The target was the ribonuclease P protein component from Actinomycetes.

Target sequence: MLSAANRLRRPEDFQFAFRSGLRSANRYVVVHVVKGEPQAGPRVGFTVSKKVGNAVVRNKVRRRLRHIMRDHLDVGAELVVVRALPAAAEASYEELTRAVVVQLERAGVTRG

Starting minibinder sequence: QRRRRRRLAERILRIVRERRLSEDDAMNLAIQAFYDEFGPEYFDGGDERGRRRARRAEEFDELLDEFIDAFYELFQRLRRRQ

The predicted pose of the binder on its target:
């Protein structure tokens, strides 16, 4: 569960991340990052491709991504947006975790 | 719009073939290129707010998903011939 302080809510912040953020992707996810050092950690948002499946399947994928990001909040980012791509429906939890973590590393926000 | 997306996919696939890019690098390149080509039309559209902004984002996402599926299928066909 992400705390309220770590939830991205404002449509303007999503748009800013999409337009101006650093972007990295693989088969499973697209990750947008806006660098920063907020006191409470990043505000994190999720979008899930409709091609992932029906609402039940998409909700499961969203919950898994939320859980993954809860464990990786110690990053140098103001905003993080994770989009699940259609293949995310077929990914194991471990595969999704690696996909997200690798994109955060590529964006240069992980801590040593 | 569909013709533009197809031409982009074909251009990226040629680079993937010539440089023998991995799946991860090919998908990253294709997705980056899609955002670069089409993103301004959907995200730089001025001071629109509310429902119109939400519709534009949803439209972009649908096109992105279609593009990713089409590109991945072409990439898999390329790998089978290699």
């Amino acid at each position: 569960m992400l705390s309220a302080a770590n939830r991205l809510r404002r449509p303007e912040d999503f748009q800013f991340a999409f337009r101006s953020g650093l972007r990295s992707a693989n088969r499973y996810v697209v990750v947008h990052v806006v660098k920063g050092e907020p006191q409470a950690g990043p505000r994190v948002g999720f979008t899930v491709s409709k091609k992932v499946g029906n609402a039940v399947v998409r909700n499961k994928v969203r919950r898994r991504l939320r859980h993954i990001m809860r464990d990786h909040l110690d990053v140098g980012a103001e905003l993080v947006v994770v989009r699940a791509l259609p293949a995310a429906a077929e990914a194991s939890y471990e595969e999704l975790t690696r996909a997200v973590v690798v994109q955060l590393e590529r964006a240069g926000v992980t801590r040593g | 719009q569909r013709r533009r997306r197809r031409r982009l996919a074909e251009r990226i696939l040629r680079i993937v073939r010539e440089r023998r890019l991995s799946e991860d690098d090919a998908m990253n390149l294709a997705i980056q290129a899609f955002y670069d080509e089409f993103g301004p039309e959907y995200f730089d559209g001025g001071d629109e707010r509310g429902r119109r902004r939400a519709r534009r984002a949803e439209e972009f996402d649908e096109l992105l998903d279609e593009f990713i599926d089409a590109f991945y299928e072409l990439f898999q066909r390329l790998r089978r011939r290699q």

All structures and binding outcomes described here were computed by a prediction model, and none was measured.

The first mutant changed the binder's Glu23 to Ala in helix 2 and Glu66 to Leu in helix 3, and it came out behind the starting design in the prediction. The glutamates had only grazed the target's Arg27 and Lys51, respectively. Ala23 made no lasting contact, and Leu66 stayed at the fringe of Lys51. Removing two negative charges near basic residues may have cost some longer-range attraction.

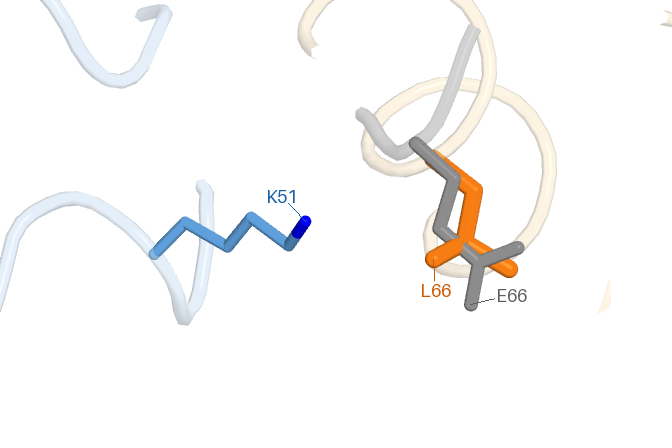
Glu66 to Leu near target Lys51, with the old side chain gray, the new one orange and the target's residue blue. In every panel, a dashed line is a polar contact in that particular model; the description keeps to bonds found in a majority of the models.

Asp24 to Ile in helix 2, with Arg49 to His in the loop before helix 3, gave a far poorer predicted binder. Asp24 had lightly touched target Ala25, Asn26 and Arg106, while Arg49 had no regular partner. The mutant could not be placed reliably on the target, so there were no new contacts to explain the drop.

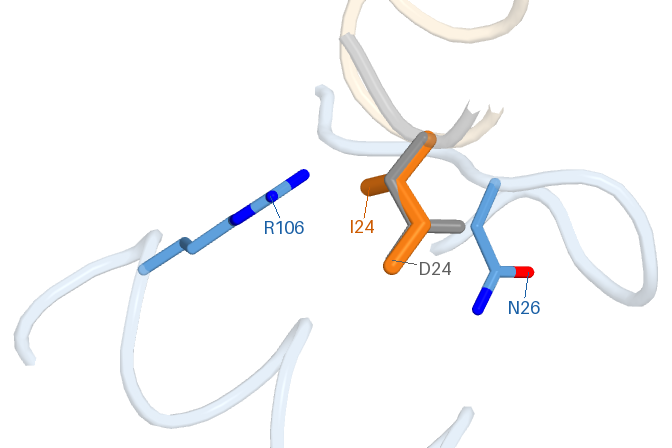
Asp24 to Ile, overlaid on the earlier design's pose, beside target Asn26 and Arg106.

Gln32 to Asn in helix 2 and Arg53 to Ile in helix 3 together outperformed the starting design in silico, and this mutant became the current lead. The shorter Asn32 still lay against target Arg23 and hydrogen-bonded to it, though no longer to its backbone. Arg53 had rested only on target Gln15, whereas Ile53 covered Pro11, Glu12 and Gln15, and the backbone of binder Phe43 gained a hydrogen bond to that glutamine. A compact hydrophobic side chain plausibly suited this target helix, although neither mutation was tested alone.

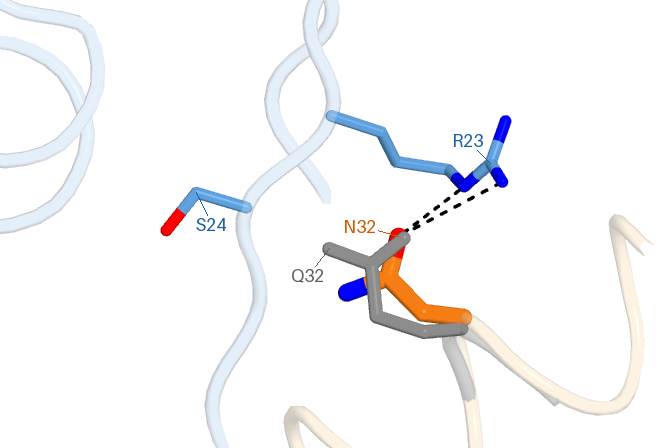
Gln32 to Asn beside target Arg23 and Ser24.

Arg5 to Met in helix 1 and Asp69 to Leu in helix 3 made a better predicted binder than the current lead, and both were carried forward. Position 5 did not engage the target before or after. Asp69 had formed a salt bridge with target Lys51, while Leu69 settled against both Lys51 and Pro86. A lysine's methylene chain and a proline ring offer nonpolar surface, and covering it may have been worth more than the ion pair.

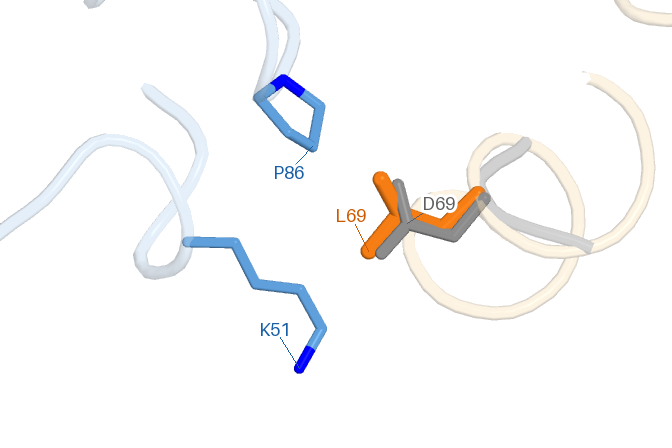
Asp69 to Leu with target Lys51 and Pro86.

With Phe43 to Ile in helix 2 and Glu62 to Gln in helix 3, the design underperformed the current lead in silico. Phe43 had lain across target Gln15, Phe18 and Arg19, its backbone hydrogen-bonded to the arginine. Ile43 only brushed Gln15 and Arg19, probably lacking the ring's reach, and binder Tyr35 lost its hydrogen bond to target His32. Position 62 gave up only a marginal contact with target Lys50.

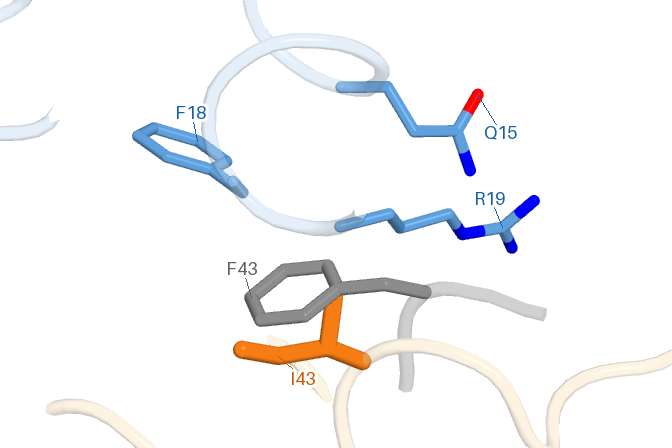
Phe43 to Ile facing target Gln15, Phe18 and Arg19.

Ile31 to His in helix 2, paired with Ala54 to Leu in helix 3, came out behind in the prediction. His31 kept the isoleucine's contacts with target Ala25 and Val30 and added Leu85, while Leu54 sat more firmly on target Pro11. However, binder Met27, Tyr35 and Ile68 came away from target Arg27, Val30 and Leu85, respectively. A polar ring on this hydrophobic patch may have displaced its own neighbours.

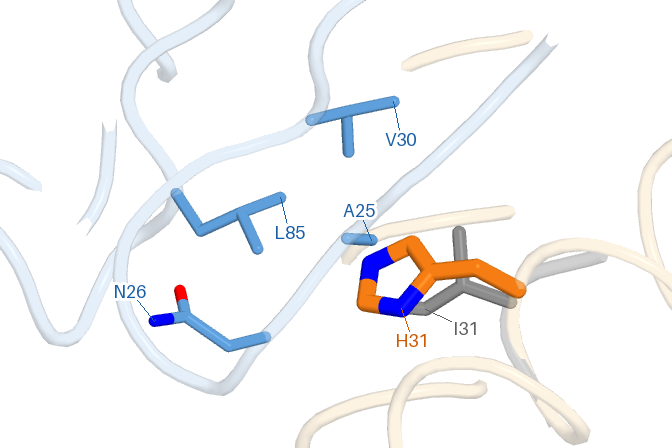
Ile31 to His among target Ala25, Asn26, Val30 and Leu85.

A mutant combining Asn32 to Asp, Tyr35 to Phe and Ile68 to Met was a much poorer predicted binder. In helix 2, Phe35 still met target Arg23 and His32 and reached Phe18, but it left Val30 and had no hydroxyl for the hydrogen bond to His32. Asp32 formed a salt bridge with target Arg23 while binder Asp36 lost its own, suggesting that the carboxylates competed for one arginine. In helix 3, Met68 rested on target Leu85 as the isoleucine had.

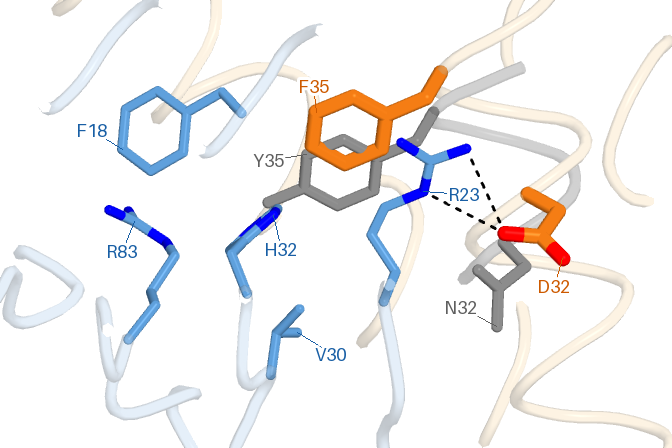
Tyr35 to Phe and Asn32 to Asp with target Phe18, Arg23, Val30, His32 and Arg83.

Glu18 to Arg, Phe43 to Leu and Tyr72 to Gly together underperformed in silico. Position 18, in helix 1, stayed out of the interface. Leu43 only skimmed the three target residues that the phenylalanine had covered, and Gly72, in helix 3, had no side chain to lay against target Arg27. Losing either aromatic ring could have accounted for the result.

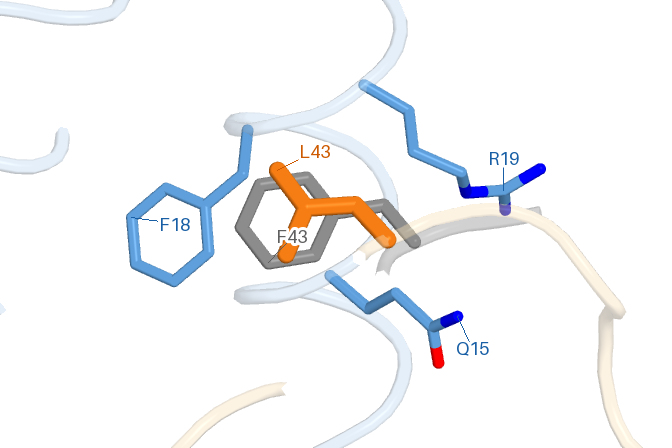
Phe43 to Leu opposite target Gln15, Phe18 and Arg19.

Asn32 to Ala, Tyr35 to Glu and Leu69 to Val left the design far behind in the prediction. No trustworthy pose emerged, so only the old contacts offered clues. The mutations removed the groups that had hydrogen-bonded to target Arg23 and His32, put a charge where a ring had covered target Val30, and shortened the side chain on target Lys51 and Pro86. Their effects could not be separated.

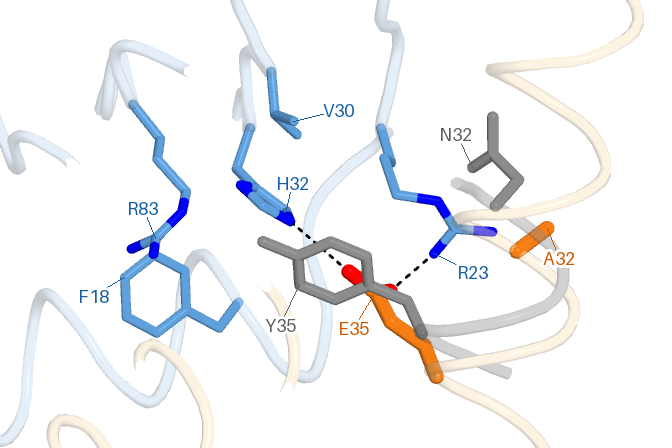
Tyr35 to Glu and Asn32 to Ala, shown with target Phe18, Arg23, Val30, His32 and Arg83.

The next mutant carried Asn28 to Asp, Phe43 to Tyr and Arg49 to Lys, and was a poorer predicted binder. Asp28, in helix 2, kept the hydrogen bond to the backbone of target Ala25 and added a salt bridge with Arg106, while position 49 lost a faint contact with target Glu12. Tyr43 held on to target Phe18 and Arg19 but lost Gln15 and the backbone hydrogen bond. Binder Ile53 also came off all its partners, so the extra hydroxyl may have disturbed the fit along that target helix.

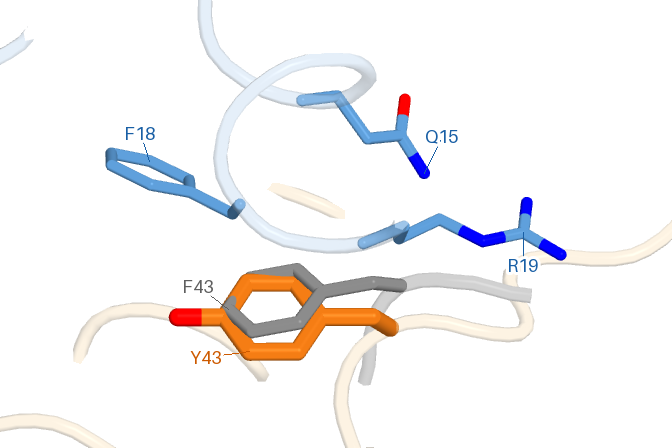
Phe43 to Tyr beside target Gln15, Phe18 and Arg19.

Met27 to Thr and Asn28 to Glu, neighbours in helix 2, came out behind in the prediction. Met27 had spanned Asn26 and Arg27 in a target loop, and the shorter threonine reached only Asn26. Glu28 preserved the hydrogen bond to target Ala25 and paired with Arg106, but binder Asp25 lost its bridge to that arginine. New salt bridges elsewhere, to target Arg27 and Lys50, apparently did not make up for the lost packing, which included binder Ile68 on target Leu85.

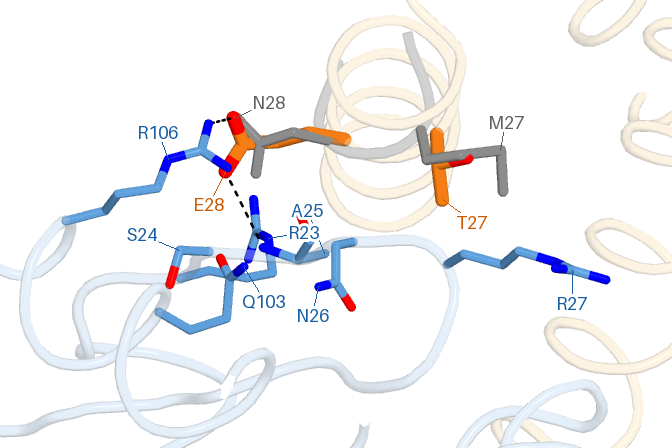
Asn28 to Glu and Met27 to Thr near the target's Arg23 through Arg27, Gln103 and Arg106.

Combining Glu23 to Ala with Asn32 to Phe made the design underperform badly in silico. Phe32 leaned on target Arg23 but could not replace the amide's hydrogen bond, and the backbone of binder Phe43 lost its bond to target Arg19. Ala23 again gave up a slight contact with target Arg27. Since it had earlier been part of a milder setback, the phenylalanine was the likelier main cause.

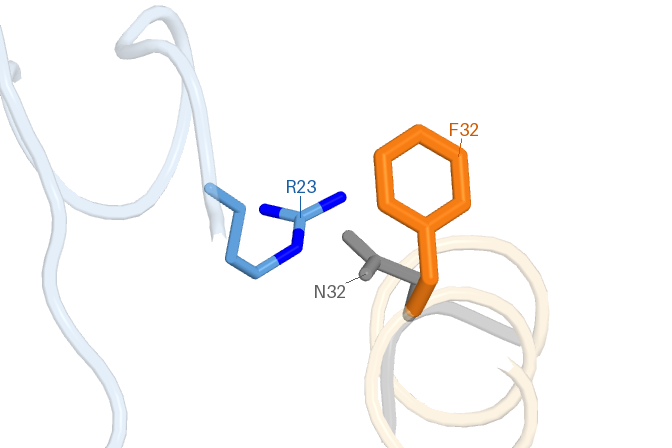
Asn32 to Phe next to target Arg23.

Asn32 to Gln, Gly50 to Trp and Tyr72 to Gln yielded a poorer predicted binder. Gln32 recovered its original hydrogen bond to the backbone of target Arg23. In helix 3, however, the backbone of Gly50 had bonded to target Glu12, whereas Trp50 merely grazed Pro11, and Gln72 kept little of the tyrosine's contact with target Arg27. These losses may have outweighed any gain at position 32.

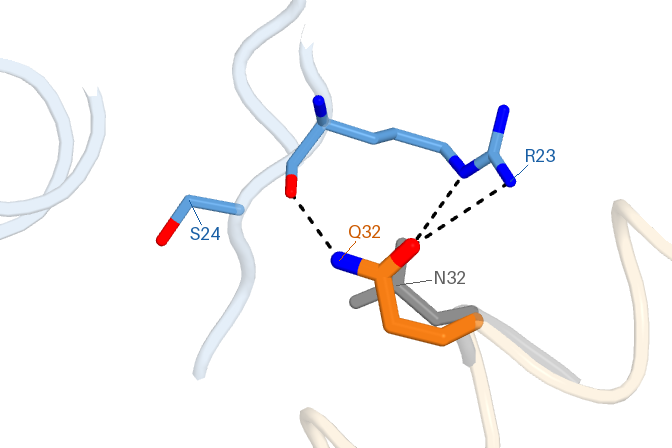
Asn32 to Gln alongside target Arg23 and Ser24.

Ile53 to Gly and Glu62 to Trp, both in helix 3, fell behind the current lead in the prediction. Gly53 retained none of the packing on target Pro11, Glu12 and Gln15, and binder Phe43 slipped off Gln15 too. Trp62 only traded a glancing contact with target Lys50 for one with Lys51. The missing isoleucine seemed the simplest explanation, and glycine may also have loosened the helix.

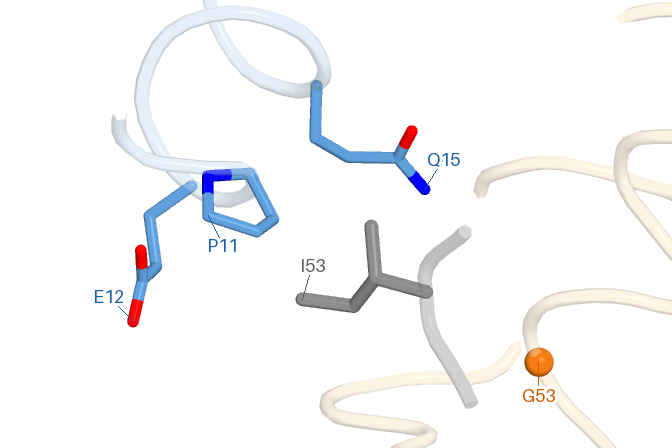
Ile53 to Gly facing target Pro11, Glu12 and Gln15.

A mutant with Gly50 to Leu and Asp65 to Val, also in helix 3, underperformed in silico. Val65 still lay on target Lys51 and Pro86 but could not reproduce the aspartate's hydrogen bond to Ser49 or salt bridge with Arg83. Other binder residues formed hydrogen bonds to those two, seemingly without compensating. Position 50 exchanged its backbone bond to target Glu12 for packing on Pro11, while binder Ile53 lost contact with both, perhaps crowded by the leucine.

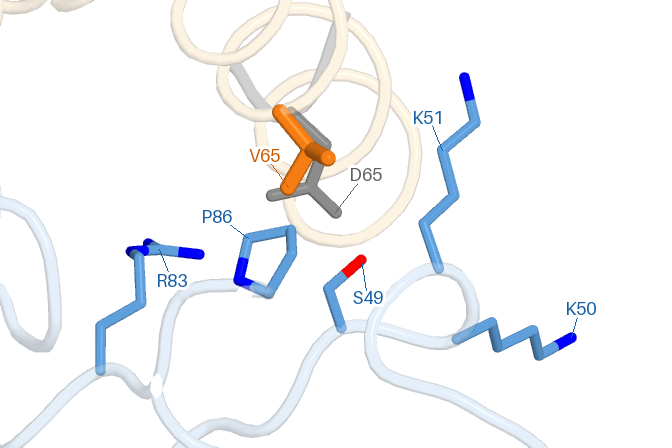
Asp65 to Val among target Ser49, Lys50, Lys51, Arg83 and Pro86.

Three mutations in helix 3, Ala57 to Gln, Asp61 to Ala and Ile68 to Val, came out ahead in the prediction, and this mutant became the current lead. Ala57 had scarcely reached target Phe18. Gln57 lay against that ring and hydrogen-bonded to target Gln15 and the backbone of Pro11, and binder Ala54 closed onto the same proline. Ala61 surrendered packing and a salt bridge with target Arg83, while Val68 kept the contact with target Leu85. The glutamine's new bonds were the most plausible source of the gain, though no mutant isolated them.

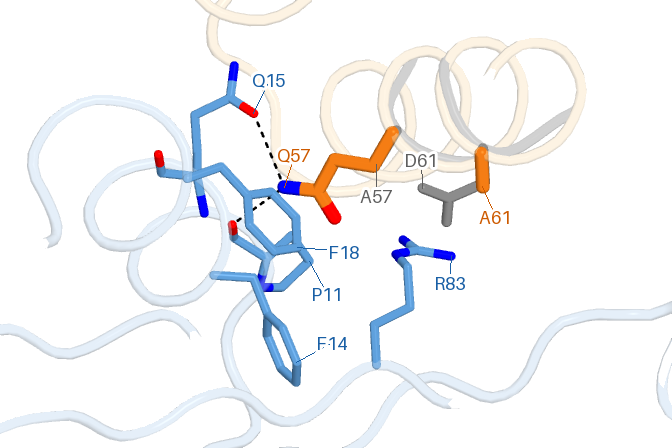
Ala57 to Gln and Asp61 to Ala with target Pro11, Phe14, Gln15, Phe18 and Arg83.

Tyr35 to Leu, with Glu48 to Gln in the loop, produced a far poorer predicted binder than the current lead. Leu35 held only target Arg23, losing Val30, His32 and the hydrogen bond to that histidine, and binder Gln57 lost its bond to target Gln15. Position 48 had no stable contact in either form, which pointed to the tyrosine as the important loss.

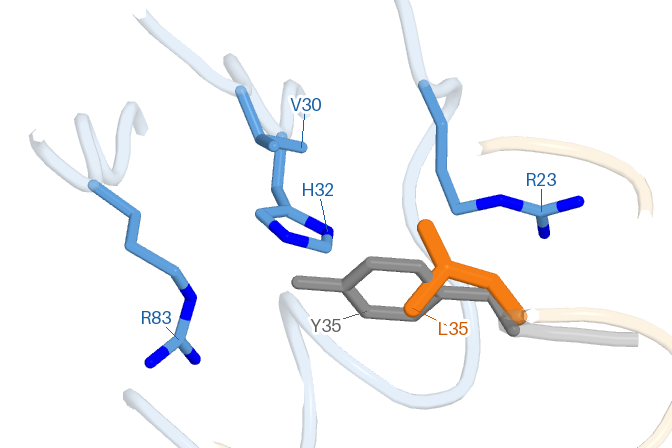
Tyr35 to Leu over target Arg23, Val30, His32 and Arg83.

Glu58 to Asp and Ala61 to Val, in helix 3, underperformed in silico. The shorter Asp58 lost a light touch on target Lys50. Val61 restored packing on target Arg83, but binder Ile31, Phe43 and Ile53 parted from target Val30, Gln15 and Pro11, respectively. The branched valine may have shifted how the binder sat, and both new residues are less favorable in a helix than those they replaced.

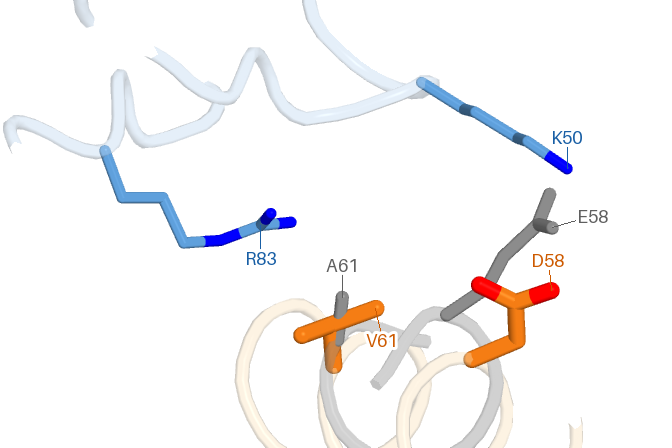
Ala61 to Val and Glu58 to Asp near target Lys50 and Arg83.

The best design overall therefore carried Arg5 to Met, Gln32 to Asn, Arg53 to Ile, Ala57 to Gln, Asp61 to Ala, Ile68 to Val and Asp69 to Leu. It was a far better predicted binder than the starting design, and its interface was modelled with confidence.

Final sequence: QRRRMRRLAERILRIVRERRLSEDDAMNLAINAFYDEFGPEYFDGGDERGRRIARRQEEFAELLDEFVLAFYELFQRLRRRQ

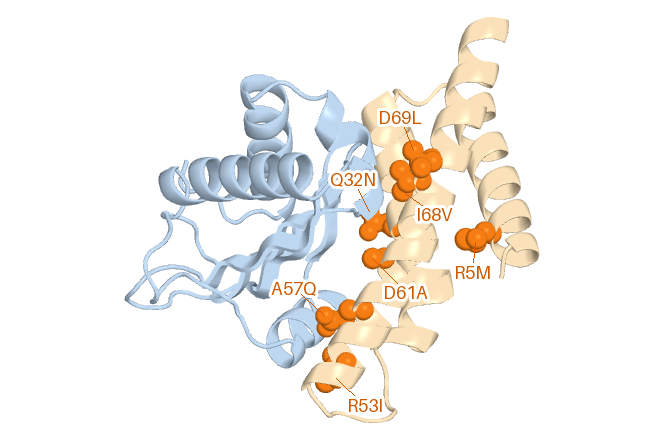
The whole final complex, with the target pale blue, the binder pale orange and the side chains that differ from the start as orange spheres.

Mutations always came in groups, so the preferences at single positions remained inferences. On binder helix 2, the predictions favored tyrosine at 35, with its ring on the target's strands and a hydrogen bond to target His32, and a small neutral amide at 32 for target Arg23. They favored phenylalanine at 43 across target Gln15, Phe18 and Arg19, isoleucine at 31 on target Ala25 and Val30, and methionine at 27 along target Asn26 and Arg27. Around these, binder Asn28 bonded to the backbone of target Ala25, and binder Asp25, Asp36 and the loop's Asp44 paired with target Arg106, Arg23 and Arg19, respectively.

On helix 3, the predictions favored isoleucine at 53 and glutamine at 57 against the target helix from Pro11 to Phe18, with a small alanine at 61. Further along they favored aspartate at 65 for target Ser49, aliphatic side chains at 68 and 69 for target Leu85, Pro86 and Lys51, and tyrosine at 72 on target Arg27. They argued against replacing the binder's Tyr35, Phe43 or Asn32, cutting packing residues back to glycine, putting bulk at position 50, and adding acids beside target arginines that already had a partner. Basic as this target surface was, extra salt bridges did not improve predicted binding when existing packing was lost along the way.